# Shaping an antibody Fv against a DUF1508 protein

The target is a DUF1508 domain-containing protein from Nisaea.

Target sequence: MIEIYIECWASPDGIRYPWSIWQDGRQVDSSHATSLYENPDEAEEAARKYCNDVLKTSPSNVVRL

Starting Fv, numbered sequentially along each chain: VH: QVQLQQSGAELVKPGASVKISCKASGYTFTSSISNWVKQRPGKGLEWIGQINHYNGDTNYNGKFKGKATLTADKSSSTAYMQFSSLTSEDSAVYFCARGHIVSPSAMDYWGQGTTLTVSS VL: DIQMTQTTSSLSASLGDRVSISCRASQDIDYYLNWYQQKPDGTVKLLIHYTAFWGSGVPSRFSGSGFGTDYSLTITNLEQEDIATYFCQQSNELPLTFGAGTKLEIK

Every structure and every rise or fall in binding described here is a computed prediction, with no measurement to confirm it.

## CDR-L2 and the heavy-chain loops

The first mutant combines VH N52Q and N55D with VL Y50S and F53I, and computed binding goes down sharply. In the parent, meaning the best design so far, the two CDR-H2 asparagines hydrogen-bond to the target backbone at G25 and D24, while both CDR-L2 rings lie against target W9. The mutant has no reliably predicted pose, so the loss of aromatic packing is only a plausible cause.

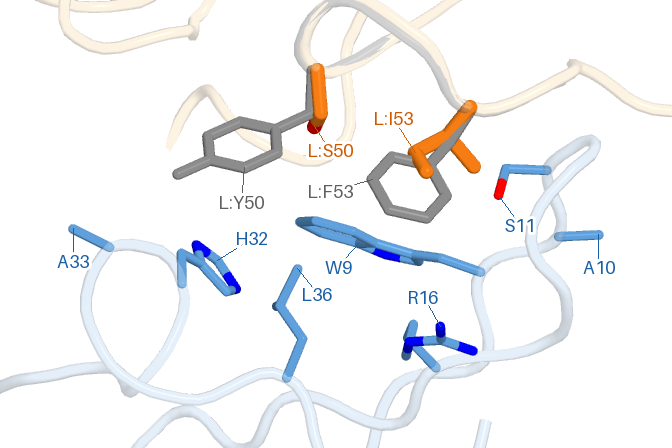
VL F53I and Y50S near target W9, H32 and L36, with old side chains in gray, new ones in orange and target residues in blue. Here and below, any dashes link polar atoms that lie close in one sampled model; the discussion ignores those that don't recur across predictions.

With VH N52T, D57S, H100Y and V102P, computed binding stays about level. VH 52 loses its hydrogen bond to target G25, and VH 100 leaves target L65. The proline at VH 102 keeps target E7 but trades Y5 and W22 for W9. VH I101 shifts from target G25 to Y5 and L65, which may offset the losses. The parent stays.

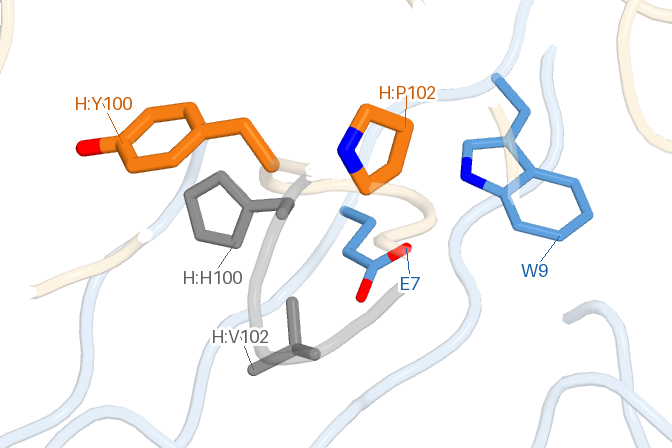
VH V102P and H100Y beside target E7 and W9.

Next come VH N55E, H100F and S103K with VL W54T, and computed binding falls a long way. The parent's VL W54 rests on target A10, S11 and P12 and forms a backbone-to-backbone hydrogen bond with A10. Threonine could cover much less of that stretch, though the mutant's placement is too uncertain to assign blame.

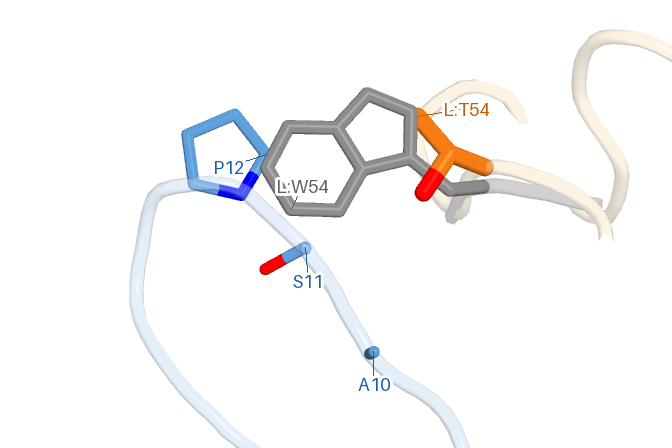
VL W54T next to target A10, S11 and P12.

Combining VH I101V with VL H49F, Y50P and F53L sends computed binding steeply down. All three original VL residues touch target W9, and VL Y50 also hydrogen-bonds to the backbone of target H32. No dependable pose emerges, but proline has neither tyrosine's aromatic ring nor its hydroxyl, and it may also distort the loop.

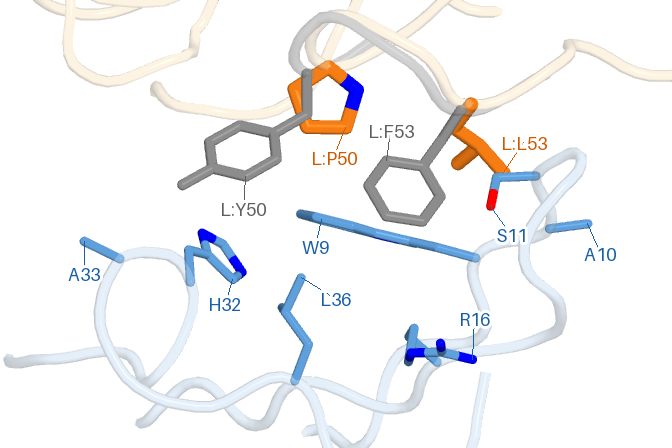
VL F53L and Y50P around target W9, H32 and L36.

The pair VH S103N and VL F53M also lowers computed binding greatly. In the parent, VH S103 only grazes target E7 and W22, whereas VL F53 nestles among target W9, A10, S11, R16 and L36. Swapping that flat ring for a flexible methionine is the likelier cause, although the mutant cannot be placed with confidence.

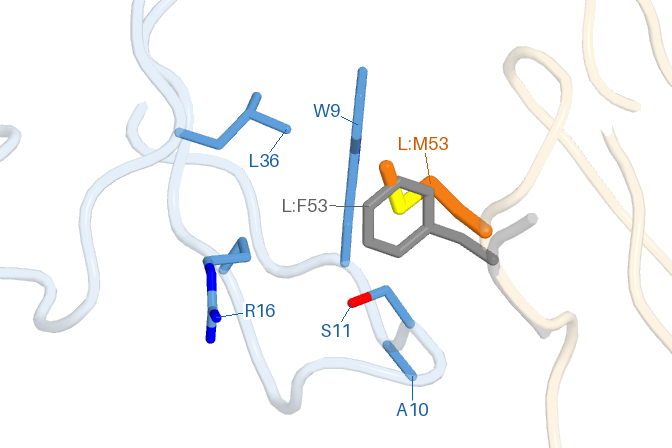
VL F53M among target W9, A10, S11, R16 and L36.

## CDR-H3 and the strands around target W22

VH S103I and P104L, together with VL Y50N and A52K, leave computed binding essentially unchanged. The new lysine forms a salt bridge with target D13. Against that, VL N50 keeps target W9 but loses the hydrogen bond to H32, and VH L104 gives up the proline's contact with target W22. Gains and losses seem to cancel, and none of these replacements is kept.

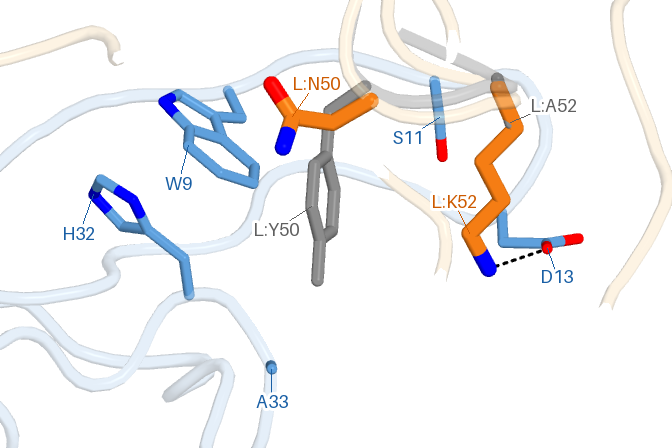
VL A52K and Y50N near target W9, D13 and H32.

For VH H100R, I101V and P104N with VL A52E, computed binding goes up. The contacts do not readily explain why. VH R100 only brushes target E7 and L65, VH V101 keeps target W22 but loses G25, and VH N104 makes no lasting contact. VL E52 gains packing on target S11, yet brings its negative charge close to target D13. This mutant becomes the parent.

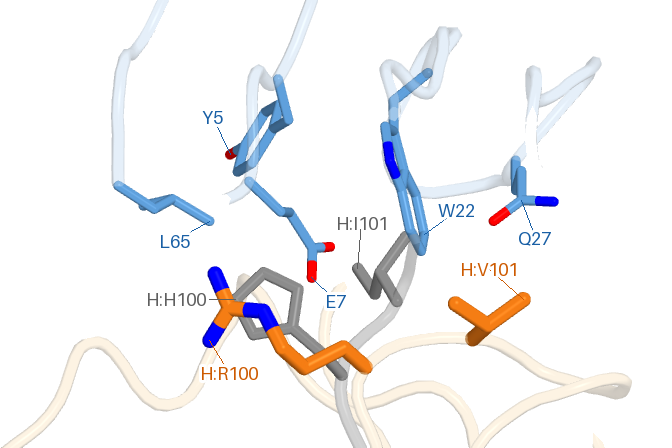
VH I101V and H100R near target E7, W22 and L65.

On that parent, VH S103I and N104P raise computed binding by a large margin. Neither old residue holds the target steadily. Now the isoleucine lies against target W9 and H32, and the restored proline meets target W22 and Q27, putting nonpolar surface against aromatic rings. Elsewhere, VH S31 hydrogen-bonds to target Y5, VH I33 reaches target W22 and VH V101 gains a backbone hydrogen bond with target S20, while VL Y50 loses its bond to target H32.

The same isoleucine made no lasting contact in the earlier mutant with VH L104, so its fit probably depends on the surrounding loop, perhaps on the stiff proline next door. Both replacements carry forward.

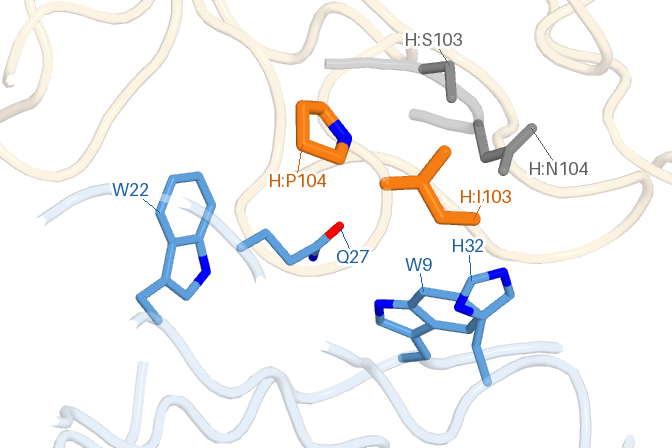
VH S103I and N104P with target W9, W22, Q27 and H32.

VH Y54H, R100V and V101H plus VL W54I take computed binding far down. In this parent, VH R100 forms a salt bridge with target E7, and VH V101 sits among target Y5, W22 and L65. Removing the charge and putting a larger, polar ring at the nonpolar site could both hurt, but there is no trustworthy pose to check.

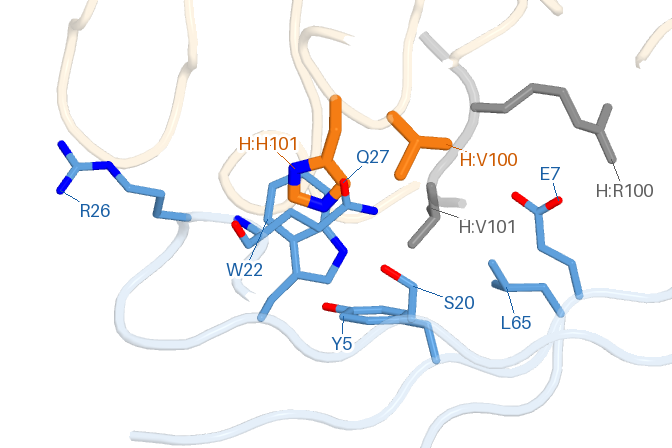
VH V101H and R100V near target Y5, E7, W22 and L65.

When VH Y54G, V102L and P104F join VL W54Y, computed binding drops heavily. Glycine gives up the tyrosine's packing on target D24 and G25. VH L102 keeps only target H32, losing the valine's contacts with target E7, W9, P18 and Q27, and VH F104 finds no stable partner. The larger side chains may be unseating CDR-H3. VL Y54, in contrast, retains the tryptophan's contacts.

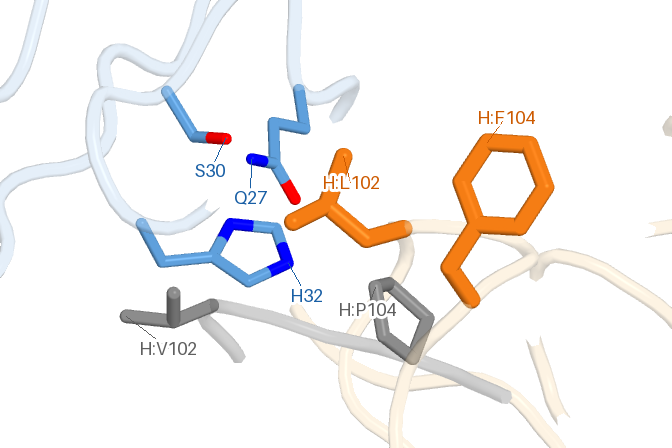
VH V102L and P104F beside target Q27, S30 and H32.

## The CDR1 loops and the flanks of CDR-H3

A mutant carrying VH T30R and I103V with VL Y32V and E52D shows a large fall in computed binding. VL V32 loses the tyrosine's hydrogen bond and packing with target H32. The shorter VH V103 leaves target W9 for Q27 and holds H32 through a backbone hydrogen bond instead of packing. VL D52 still sits near the like charge of target D13, and VH R30 merely skims target M1. Thinner packing around target W9 and H32 is a reasonable explanation.

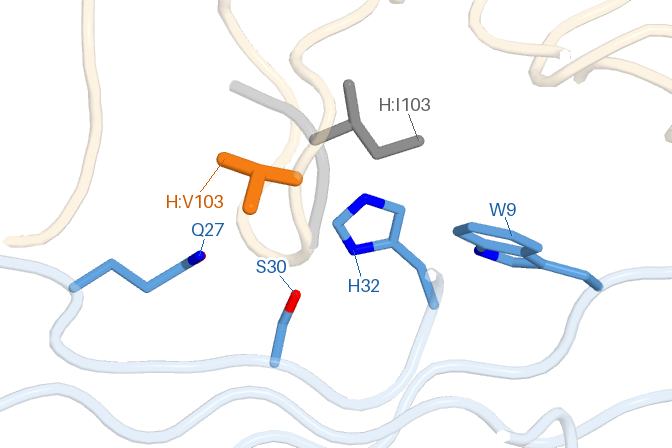
VH I103V among target W9, Q27, S30 and H32.

With VH S105G and D108A and VL Y31D and W54Y, computed binding rises. The first three positions have no lasting target contact before or after, and VL Y54 holds target A10, S11 and P12 as tryptophan does. The contacts change elsewhere: VH F29 reaches target V63 and L65, VH S31 trades its hydrogen bond to target Y5 for packing on W22, and VL F53 loses target A10. The benefit may be indirect, and no single replacement can claim it. All four enter the parent.

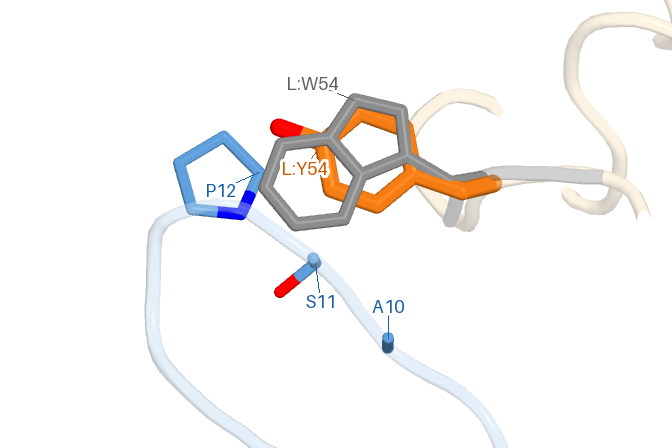
VL W54Y against target A10, S11 and P12.

VH D57E, V101G and V102L with VL L94V push computed binding far down. Glutamate preserves the salt bridge that the parent's VH D57 makes with target R26, and VL 94 stays out of contact. Glycine, lacking a side chain, is left just grazing target Y5, W22 and L65. VH L102 still packs broadly, but VH R100 loses its salt bridge to target E7 and VH I103 leaves target H32, suggesting a poorer fit along CDR-H3.

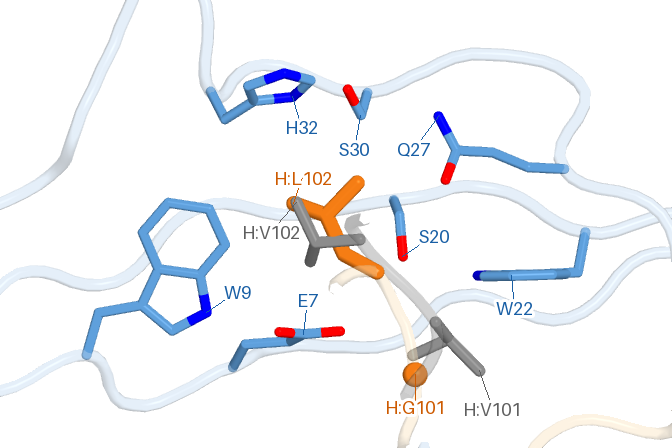
VH V102L and V101G near target E7, W9, W22 and H32.

## The contacts at target A10, E7 and R26

Pairing VH S32Y with VL Y54N makes computed binding plunge. Asparagine removes the ring that covers target A10, S11 and P12, while the new VH tyrosine adds bulk where serine lightly touches target W22 and G25. Either could be responsible, and the predicted complex is too uncertain to say which.

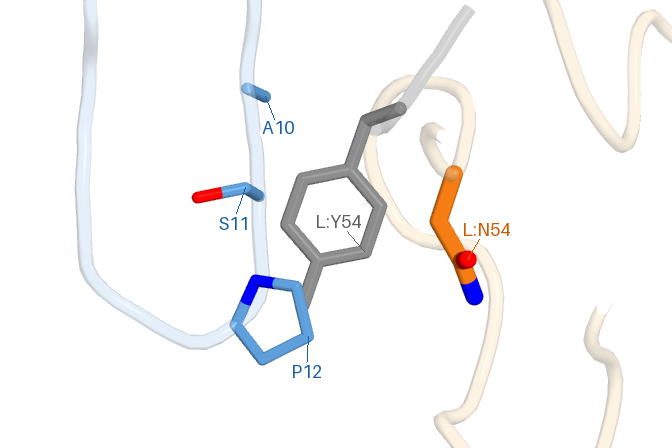
VL Y54N beside target A10, S11 and P12.

After VH D57Q, V101F and V102R with VL F53L, computed binding is much lower. Glutamine lacks the charge to pair with target R26, and leucine takes a ring away from target W9. The parent's two valines sit close against the target's strands, with backbone hydrogen bonds to target E7 and Q27. Much larger residues may not fit there, though no convincing pose is available.

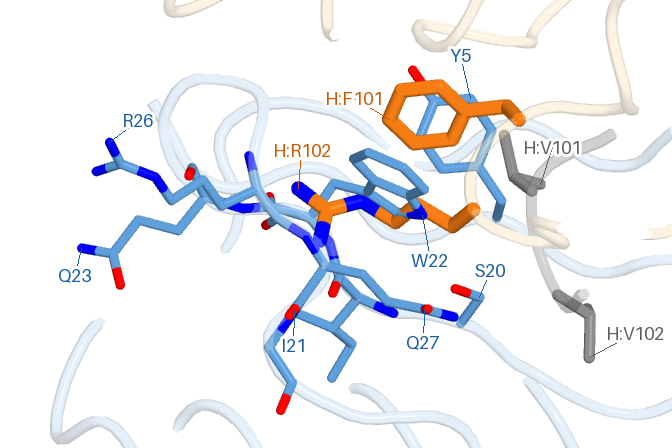
VH V102R and V101F near target Y5, S20, W22 and Q27.

VH R100S, V101P and A108D with VL Y54W bring computed binding down sharply, again without a reliable pose. The last two restore residues found in earlier parents, so suspicion falls mainly on the first two. Serine cannot form the salt bridge with target E7, and proline at VH 101 removes a backbone NH from a hydrogen-bonded stretch.

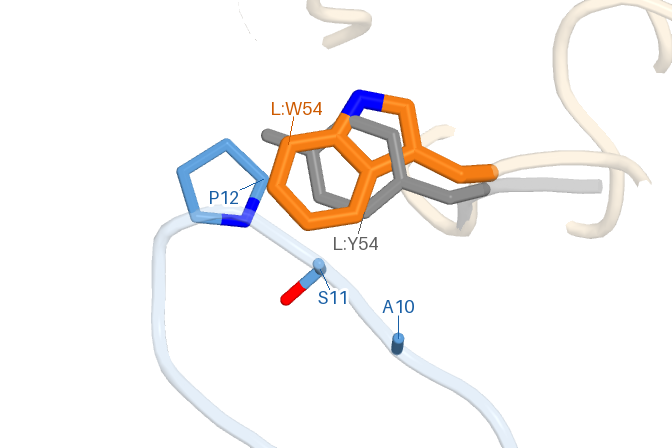
VL Y54W alongside target A10, S11 and P12.

With VH D57A and VL Y54T, computed binding goes far down. Alanine removes the charge facing target R26, and threonine offers target A10, S11 and P12 less surface than tyrosine does. The mutant has no well-defined placement, and the two effects cannot be separated.

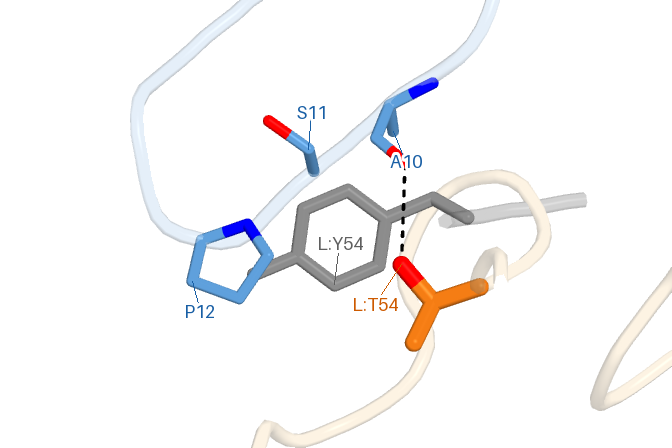
VL Y54T near target A10, S11 and P12.

VH Y54A and P104S give a steep decline in computed binding. Alanine hardly reaches target G25, where tyrosine covers both D24 and G25, and serine loses the proline's packing on target W22. VH V102 also loses its backbone hydrogen bond to target Q27 and its contact with H32, so the disturbance appears to spread through CDR-H3.

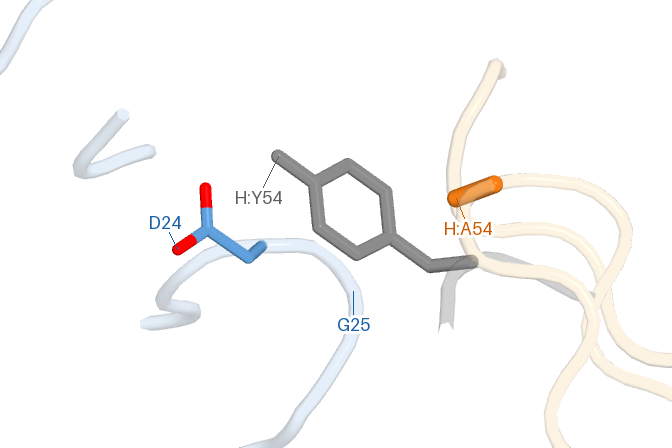
VH Y54A beside target D24 and G25.

## The whole interface

The best design carries VH H100R, I101V, S103I, S105G and D108A, with VL Y31D, A52E and W54Y. Its computed binding is far above that of the starting Fv, and its interface is predicted with confidence.

Final Fv: VH: QVQLQQSGAELVKPGASVKISCKASGYTFTSSISNWVKQRPGKGLEWIGQINHYNGDTNYNGKFKGKATLTADKSSSTAYMQFSSLTSEDSAVYFCARGRVVIPGAMAYWGQGTTLTVSS VL: DIQMTQTTSSLSASLGDRVSISCRASQDIDDYLNWYQQKPDGTVKLLIHYTEFYGSGVPSRFSGSGFGTDYSLTITNLEQEDIATYFCQQSNELPLTFGAGTKLEIK

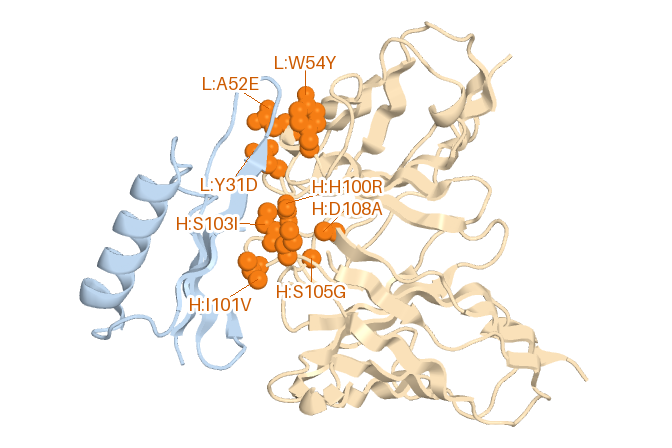
The final complex, with the target in pale blue, the binder in pale orange and side chains that differ from the start as orange spheres.

## What this target wants

The predictions favor a CDR-H3 that lies along the target's strands, with backbone hydrogen bonds to target E7 and Q27. Arginine at VH 100 pairs with target E7. Compact valines at VH 101 and 102 cover target Y5, W22 and W9, isoleucine at VH 103 reaches target W9 and H32, and proline at VH 104 rests on target W22. The last two, introduced together, give the largest predicted gain.

Around that core, the models favor rings: VL H49, Y50 and F53 at target W9, VL Y32 at target H32, tyrosine or tryptophan at VL 54 over target A10 to P12, VH Y54 at target D24 and G25, and VH F29 at target V63 and L65. An acidic residue at VH 57 complements target R26.

The predictions argue against removing the ring at VL 53, VL 54 or VH 54, and against glycine, proline or an aromatic residue at VH 101. Every mutant with such a change loses much of its computed binding. Each also carries other replacements, so these are patterns across mutants, and the cost of any one change remains an inference.